# Nanobody substitutions against a STAS/SEC14 domain-containing protein

The target is a STAS/SEC14 domain-containing protein from Cytophagales.

Target sequence: MTHYPKECLKDVKVYFEIEAAADNDWITVHWQGFQKIERSKAGMLKELEVIKATGRTKVLNYNTAIKGPYPVGIDKWIAEEWLPKAASLGLKHAATIVSSNIFASLSAEQTEMAFDGGITYKNFEDEGAAIRWLSSV

Starting nanobody, numbered sequentially along the chain: QVKLQESGGGLVQPGGSLRLSCASSVPIFIFNRMGWYRQAPGKQRELVAGITSLGRTKYADSVKGRFTISRDDAKNTVFLQMNSLTTEDTAVYYCNARSVLFGQVREYWGQGTQVTVSS

Backbone model:
Amino acid sequence: MTHYPKECLKDVKVYFEIEAAADNDWITVHWQGFQKIERSKAGMLKELEVIKATGRTKVLNYNTAIKGPYPVGIDKWIAEEWLPKAASLGLKHAATIVSSNIFASLSAEQTEMAFDGGITYKNFEDEGAAIRWLSSV
Amino acid sequence: QVKLQESGGGLVQPGGSLRLSCASSVPIFIFNRMGWYRQAPGKQRELVAGITSLGRTKYADSVKGRFTISRDDAKNTVFLQMNSLTTEDTAVYYCNARSVLFGQVREYWGQGTQVTVSS
Repeated sequence: MTHYPKECLKDVKVYFEIEAAADNDWITVHWQGFQKIERSKAGMLKELEVIKATGRTKVLNYNTAIKGPYPVGIDKWIAEEWLPKAASLGLKHAATIVSSNIFASLSAEQTEMAFDGGITYKNFEDEGAAIRWLSSV
Repeated sequence: QVKLQESGGGLVQPGGSLRLSCASSVPIFIFNRMGWYRQAPGKQRELVAGITSLGRTKYADSVKGRFTISRDDAKNTVFLQMNSLTTEDTAVYYCNARSVLFGQVREYWGQGTQVTVSS
């Protein structure tokens, strides 16, 4: 499986970290600190670069270290630009580990989403559950 | 910007029907749920109907069998078909959408559309 060495993005502090390690078949992403539209887009564009470079079809996001409110308006860009490109590059599954309070606010029917191009997205509270799911697909 | 715009409200006689629409300025498949809430004067806002991105629906007991929520992803629109209306259905109806991408909750609300059921 093609690897990708750990890479970080930062302004003052690291806000995004990505790696495709030898011991699994997904791309691991850690989001940290306050997220602005510019930071979120830069990290997501790096995800596309790593998907293309590795050919991996799975992403595991760790979002438990994000602070503050999420950037307003990024959902339009995700829907219109990022998701179509990710699908064309072969992304099939994305898992996101979220904090317990965010996860508790979701019903079971609201933890999974399916997008055009065959991408399945799931939110998880438990890291083990996320890893088991990504290993099973 | 994500915007939700309701339409289809108005005055209707008891026993009549209305169809509400909620148009989104972005593709609605990015919301893990959308739905309709209503608020009558002097009362708290209550859930009327919800629909998930996978098409699963939920209804308040007071509207089951009379109201139907649906979605048309090609039109970026969610609908509420309201049949057999009674004066108890009089309220402002609000569209709601919720996204959890990037692991944070974002909620969007429309401005509301008035439904009045009266003789």

All structures and binding effects here are computed predictions, which only experiments could confirm.

## Step 1: p.Ser99His

What happens when a small serine in the binder's CDR3 becomes histidine?

Result: The design ranks about the same, and Ser99 stays. Serine only grazes target Asp75, whereas histidine rests against it and hydrogen-bonds to both it and target Tyr70. Meanwhile, binder Phe102 trades contacts with target Met44, Asn63 and Ile78 for Ile66 and Pro71, which may offset the new bonds.

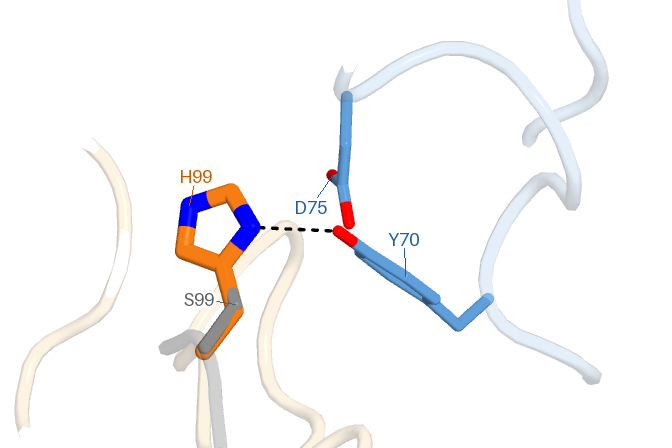
The p.Ser99His site, with the old side chain gray, the new one orange, and target Tyr70 and Asp75 blue. These views use one predicted model apiece and draw its polar contacts as dashes; only those that persist from model to model count as bonds in the text.

## Step 2: p.Phe31Met

Does it matter if an aromatic ring in CDR1 gives way to flexible methionine?

Result: Predicted binding is essentially unchanged, so the parent stands. Either side chain makes only glancing contact with target Met113, suggesting that this position contributes little directly.

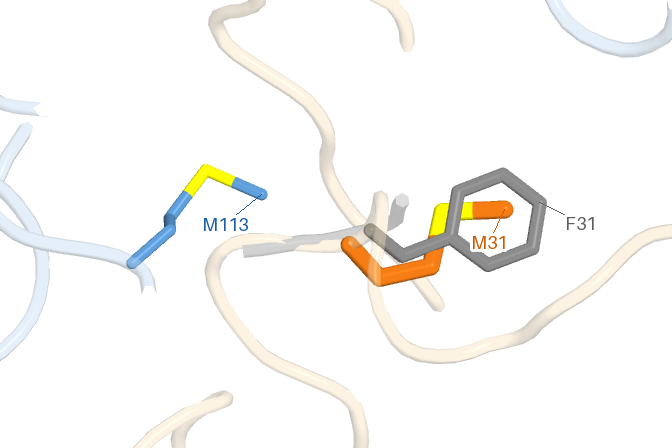
The p.Phe31Met substitution beside target Met113.

## Step 3: p.Phe29Lys

How does the design fare with a positive charge in place of another CDR1 phenylalanine?

Result: It ranks higher and becomes the parent. Phenylalanine lies against target Ala79 and Phe115. Lysine keeps the Phe115 contact and reaches target Asp116 to form a salt bridge. Its hydrocarbon stem and charged tip plausibly suit a spot where an aromatic residue adjoins an acidic one.

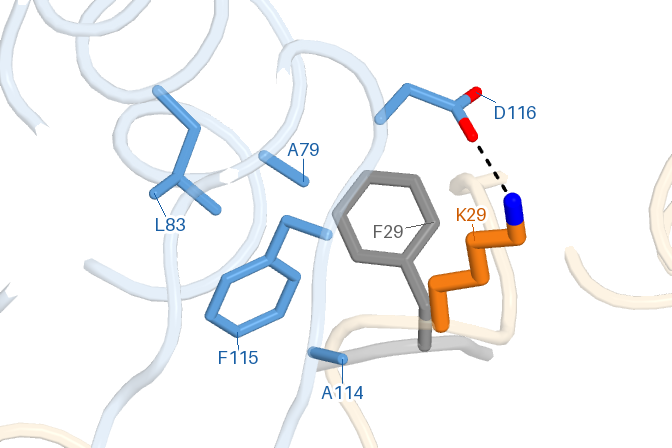
The p.Phe29Lys site with target Ala79, Phe115 and Asp116.

## Step 4: p.Gln104Gly/p.Val105Leu

What follows from removing one CDR3 side chain and enlarging its neighbor?

Result: The pair is predicted to stabilize the complex, and both substitutions are carried forward. Binder Gln104 and Val105 lean on target Tyr70 and Leu106, respectively, while their replacements only skim the surface.

The gains appear elsewhere: binder Asn32 meets target Leu106 and hydrogen-bonds to target Asn123, and binder Ser53 meets target Met113. Glycine's flexibility might let the loops settle differently, but neither substitution can be credited alone.

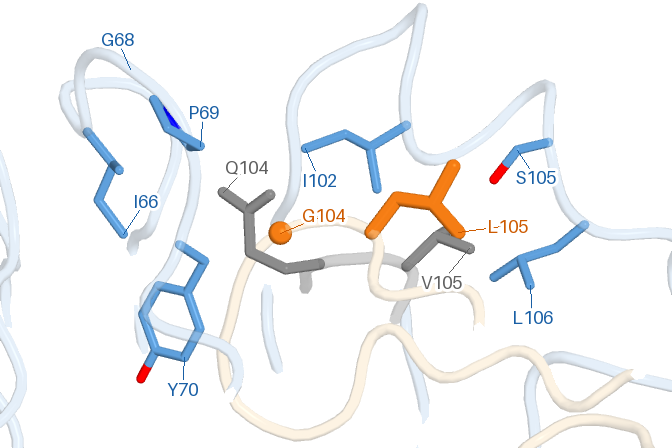
The p.Gln104Gly/p.Val105Leu pair near target Tyr70, Ile102, Ser105 and Leu106.

## Step 5: p.Arg33Trp/p.Leu105Gly

What if a CDR1 arginine becomes tryptophan while the new CDR3 leucine becomes glycine?

Result: This variant ranks lower and is set aside. Binder Arg33 rests on target Gln110, but tryptophan finds no lasting partner. Binder position 105 remains peripheral. Although new contacts form with target Phe103 and Glu112, binder Asn32 loses its packing against target Leu106 and Gln110 and its bond to Asn123. A poorer CDR1 fit may therefore explain the drop.

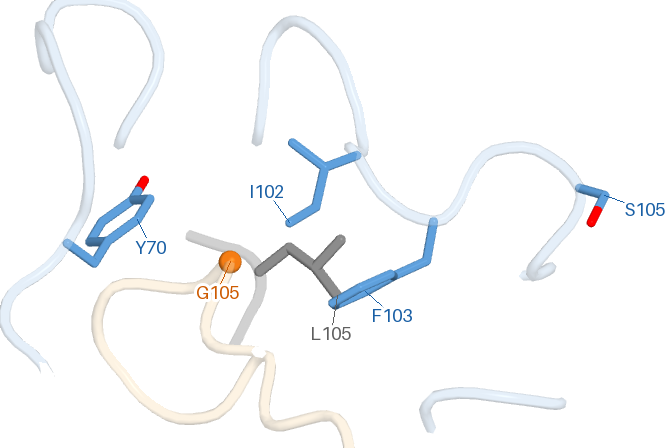
The p.Leu105Gly substitution with target Ile102, Phe103 and Ser105.

## Step 6: p.Arg106Lys

How does exchanging one positive side chain for another play out in CDR3?

Result: The ranking hardly moves, and the parent keeps arginine. Binder Arg106 lies along target Tyr70 and Val72 and forms a salt bridge with Asp75, while the shorter lysine scarcely reaches this patch. New hydrogen bonds, from binder Ser99 to target Asp75 and from the binder's Val100 backbone to target Asn123, may compensate.

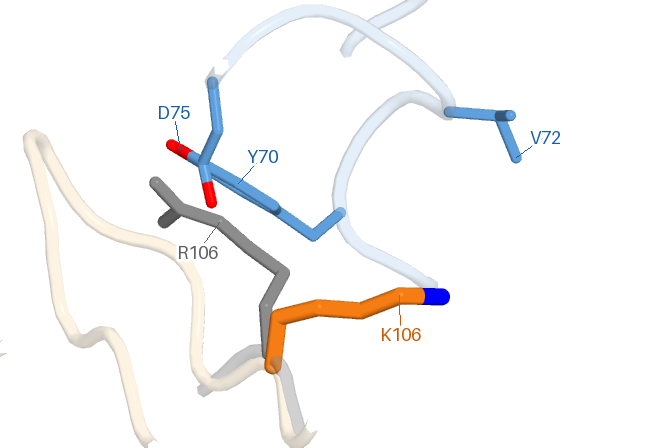
The p.Arg106Lys site with target Tyr70, Val72 and Asp75.

## Step 7: p.Val26Asp/p.Leu54Tyr

What comes of adding an acid to CDR1 and an aromatic ring to CDR2?

Result: Together they are predicted to diminish binding sharply, and neither is kept. Binder Val26 touches target Lys76, so aspartate might seem a natural partner, but it ends up near the negative charge of target Asp75. Binder Lys29 also loses its hold on target Phe115 and Asp116.

In CDR2, tyrosine covers target Glu112, Met113 and Ala114 just as leucine does. Charge repulsion is thus the likelier cause, though the pairing leaves that unproven.

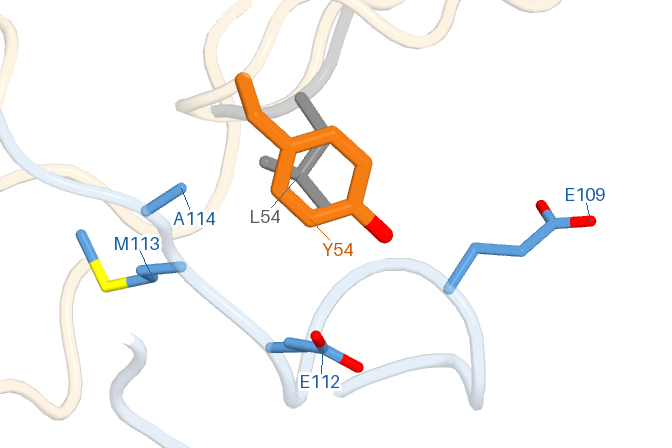
The p.Leu54Tyr substitution beside target Glu112, Met113 and Ala114.

## Step 8: p.Ile30Asn/p.Leu101Met

How does the complex respond to a polar amide in CDR1 and a methionine in CDR3?

Result: The design ranks far lower, leaving the parent in place. In the parent, binder Ile30 sits against target Asp75 and Ala79, and binder Leu101 against target Phe115 and Tyr121. The variant cannot be placed reliably on the target, so disruption of that packing is only a plausible explanation.

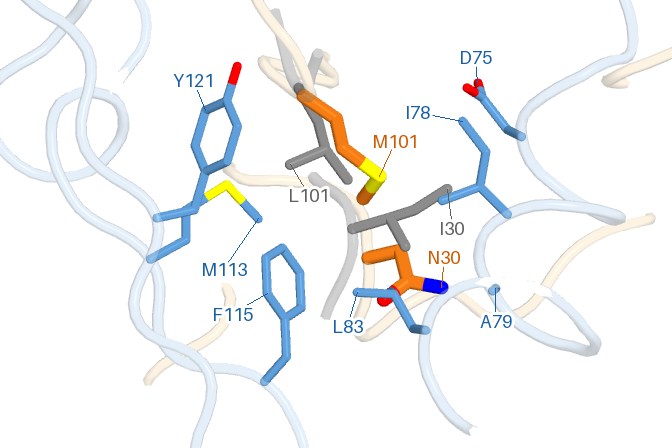
The p.Ile30Asn/p.Leu101Met sites with target Asp75, Ala79, Phe115 and Tyr121.

## Step 9: p.Leu101Gly/p.Arg106Glu

What happens if CDR3 sheds a leucine side chain and reverses a charge?

Result: The combination is predicted to destabilize the complex greatly and is dropped. No dependable binding arrangement emerges. Glycine has no side chain to offer target Phe115 and Tyr121, and glutamate puts a negative charge where arginine pairs with target Asp75. Either change, or both, could be responsible.

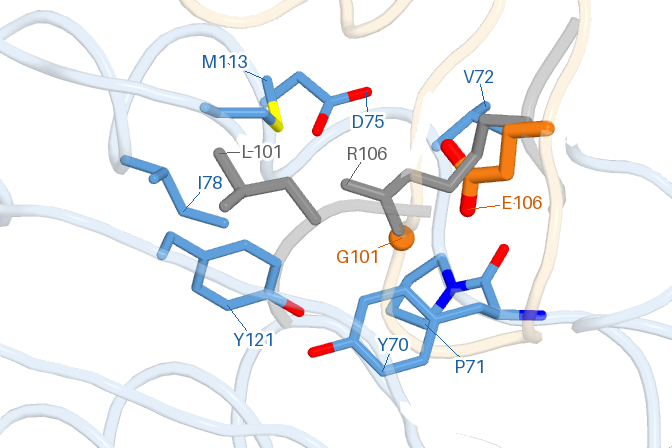
The p.Leu101Gly/p.Arg106Glu variant laid onto the parent's pose, with target Tyr70, Asp75 and Tyr121.

## Step 10: p.Leu101Ala

What does trimming the same leucine to alanine do on its own?

Result: The variant ranks about level with the parent, which retains leucine. Alanine still touches target Tyr121 and meets Met113 in place of Phe115, while binder Phe102 picks up the Phe115 contact. Neighboring residues seem able to cover for a smaller side chain here.

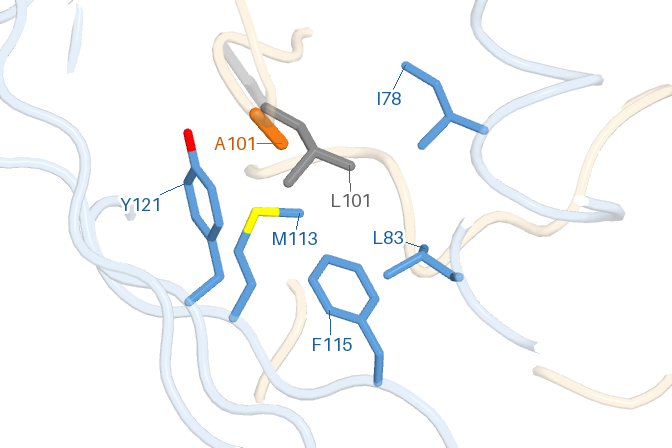
The p.Leu101Ala site among target Met113, Phe115 and Tyr121.

## Step 11: p.Phe102Trp

How does a larger aromatic ring fare at the next CDR3 position?

Result: There is no clear change in predicted binding, and phenylalanine stays. Binder Phe102 nestles among target Met44, Ile78, Trp82 and Tyr121. Tryptophan gives up Ile78 but reaches target Leu83 and Ala94, and its backbone keeps the bonds to target Tyr70 and Tyr121 while losing that to Asn63. This hydrophobic pocket appears to accept either ring.

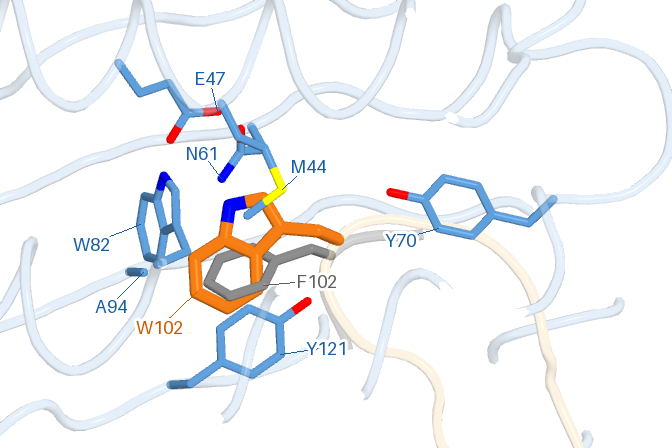
The p.Phe102Trp substitution with target Met44, Trp82, Ala94 and Tyr121.

## Step 12: p.Asn32Pro

What is the effect of replacing a CDR1 asparagine with rigid proline?

Result: Proline is predicted to diminish binding and is not adopted. Binder Asn32 hydrogen-bonds to target Asn123 and the backbone of Gln110. Proline preserves packing against target Gln110 and Met113, but loses those bonds and the contact with target Leu106. Its inability to donate a hydrogen bond probably matters, and it may also reshape the loop.

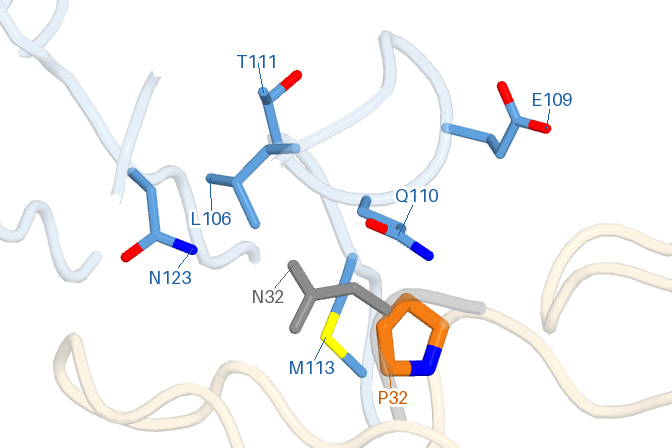
The p.Asn32Pro site with target Leu106, Gln110, Met113 and Asn123.

## Step 13: p.Thr52His/p.Leu101Val

Where does a design land with histidine in CDR2 and valine in CDR3?

Result: It ranks much lower, so the parent continues. Histidine keeps threonine's contacts with target Glu109 and Gln110 and adds hydrogen bonds to the target backbone at Glu109 and Glu112. Valine keeps leucine's partners and adds target Met113.

However, binder Asn32 loses its bonds to target Gln110 and Asn123 and its contact with Leu106. That disruption may outweigh the local gains, although it cannot be assigned to either substitution.

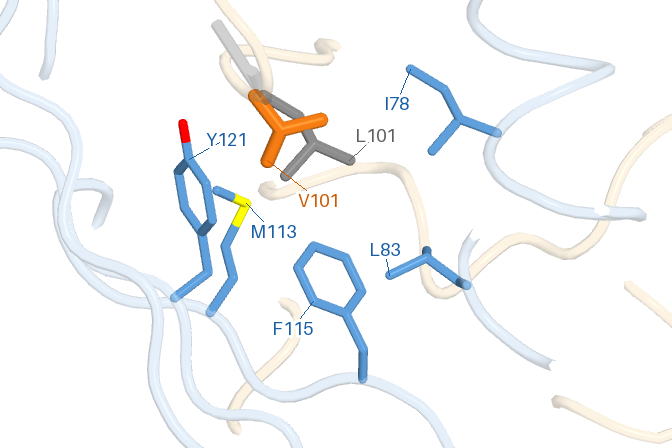
The p.Leu101Val substitution near target Met113, Phe115 and Tyr121.

## Step 14: p.Leu101Met

How does methionine at binder position 101 behave without an accompanying substitution?

Result: It is predicted to destabilize the complex, and leucine remains. Methionine adds target Leu83 and Met113 to the existing Phe115 and Tyr121 contacts, while binder Val100 parts from target Ile102. These contacts do not readily explain the decline. The larger drop in step 8 suggests that p.Ile30Asn does additional harm there.

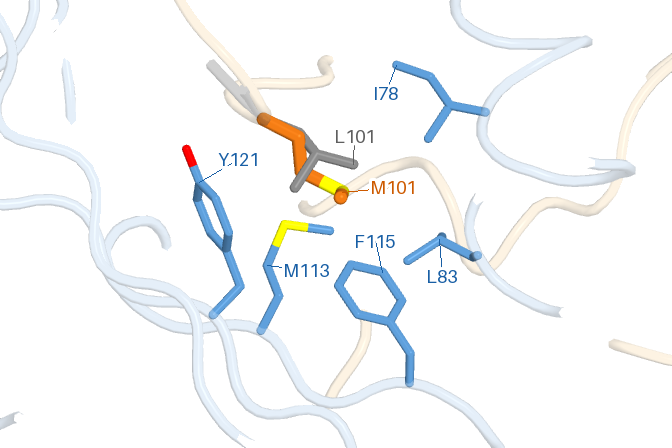
The p.Leu101Met site with target Leu83, Met113, Phe115 and Tyr121.

## Step 15: p.Ile30Leu

Does moving the branch point of a CDR1 side chain make a difference?

Result: The leucine variant ranks lower and is discarded. Both isomers contact target Asp75 and Ala79, but with leucine, binder Asn32 separates from target Leu106 and Asn123, and binder Ser53 from target Met113. Isoleucine's shape may help position the surrounding loops.

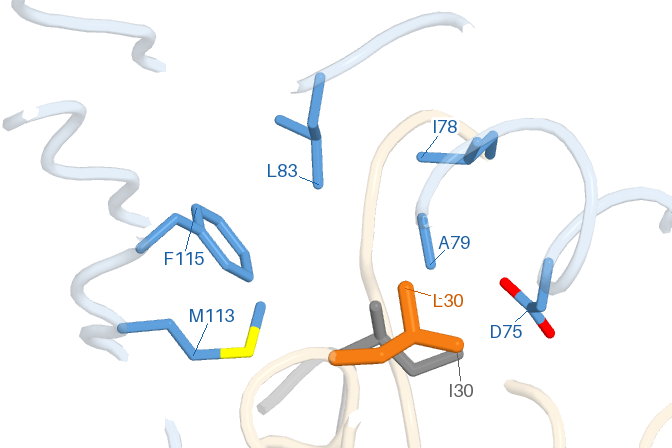
The p.Ile30Leu substitution beside target Asp75, Ile78 and Ala79.

## Step 16: p.Arg98Met

What happens when a charged CDR3 arginine becomes nonpolar methionine?

Result: The substitution is predicted to boost binding, and this design becomes the parent. Arginine hydrogen-bonds to the backbone of target Ser105, whereas methionine settles against target Leu106. Binder Arg33 takes over the backbone bond and also bonds to target Gln110. The likely benefit is a new hydrophobic contact with the target's polar backbone still satisfied.

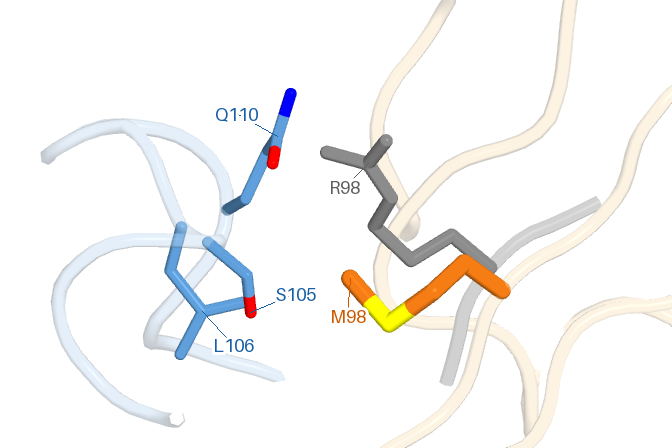
The p.Arg98Met site with target Ser105, Leu106 and Gln110.

## Step 17: p.Arg56Ser

What about exchanging a CDR2 arginine for serine?

Result: The ranking holds roughly steady, and the parent is unchanged. Both residues touch target Glu109. Arginine makes no salt bridge with it in the model, which may be why its charge seems dispensable.

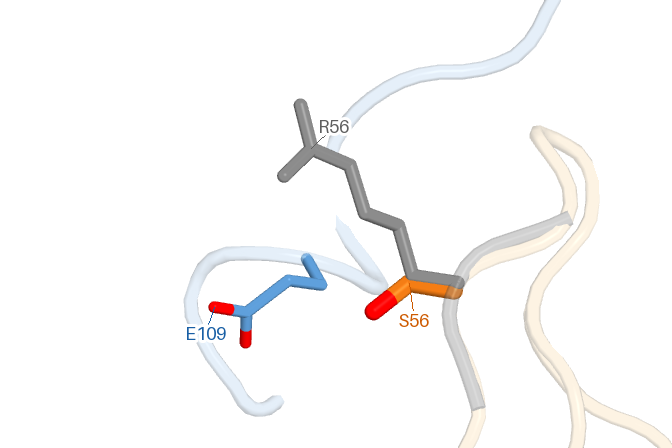
The p.Arg56Ser substitution next to target Glu109.

## Step 18: p.Phe31Tyr/p.Thr52Tyr

How does placing tyrosine in both CDR1 and CDR2 turn out?

Result: The pair ranks lower and is not carried forward. Binder position 31 still only brushes target Met113. At binder position 52, tyrosine keeps target Gln110 but loses Glu109. Binder Asn32 again lets go of target Leu106 and Asn123, and binder Lys29 of target Phe115. Extra bulk at position 52 would fit both this result and step 13, but is never tested alone.

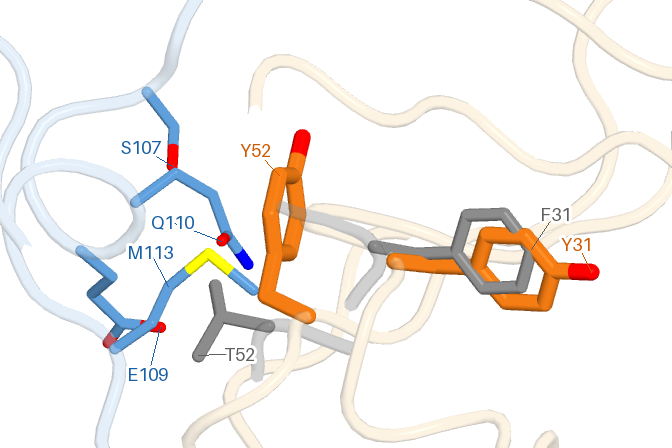
The p.Phe31Tyr/p.Thr52Tyr pair with target Glu109, Gln110 and Met113.

## The final design: p.Phe29Lys/p.Arg98Met/p.Gln104Gly/p.Val105Leu

The best design overall comes from step 16 and includes the substitutions of steps 3 and 4. It ranks far higher than the starting nanobody, and its interface is predicted with moderate confidence.

Final sequence: QVKLQESGGGLVQPGGSLRLSCASSVPIKIFNRMGWYRQAPGKQRELVAGITSLGRTKYADSVKGRFTISRDDAKNTVFLQMNSLTTEDTAVYYCNAMSVLFGGLREYWGQGTQVTVSS

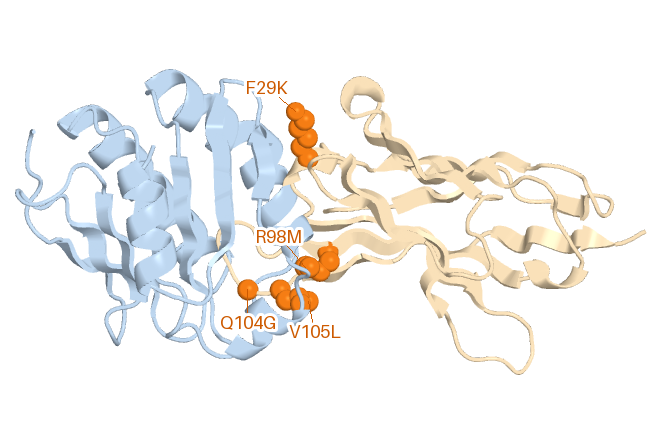
The whole final complex, with the target pale blue, the binder pale orange and side chains that differ from the start as orange spheres.

## What this target wants from a binder

In CDR3, the predictions favor hydrophobic side chains: phenylalanine or tryptophan at binder position 102 for the pocket around target Met44, Trp82 and Tyr121, leucine or alanine at 101, and methionine at 98 against target Leu106. Binder Gly104 and Leu105 are favored as a pair. Binder Arg106 and Tyr108 supply polar partners for target Asp75, though lysine is tolerated in place of the arginine.

In CDR1, they favor isoleucine at binder position 30, hydrogen-bonding side chains at 32 and 33 facing target Gln110, and lysine at 29. That lysine still touches target Phe115 in the final model, but its salt bridge is no longer evident. In CDR2, binder Thr52, Ser53 and Leu54 cover the target stretch from Glu109 to Met113.

The predictions disfavor binder Leu30, Pro32 and Met101. Paired substitutions also caution, less conclusively, against acidic residues near target Asp75 and bulky rings at binder positions 33 and 52. Several lower-ranked designs gain contacts while losing the bond between binder Asn32 and target Asn123, so the predictions favor changes that leave that bond intact.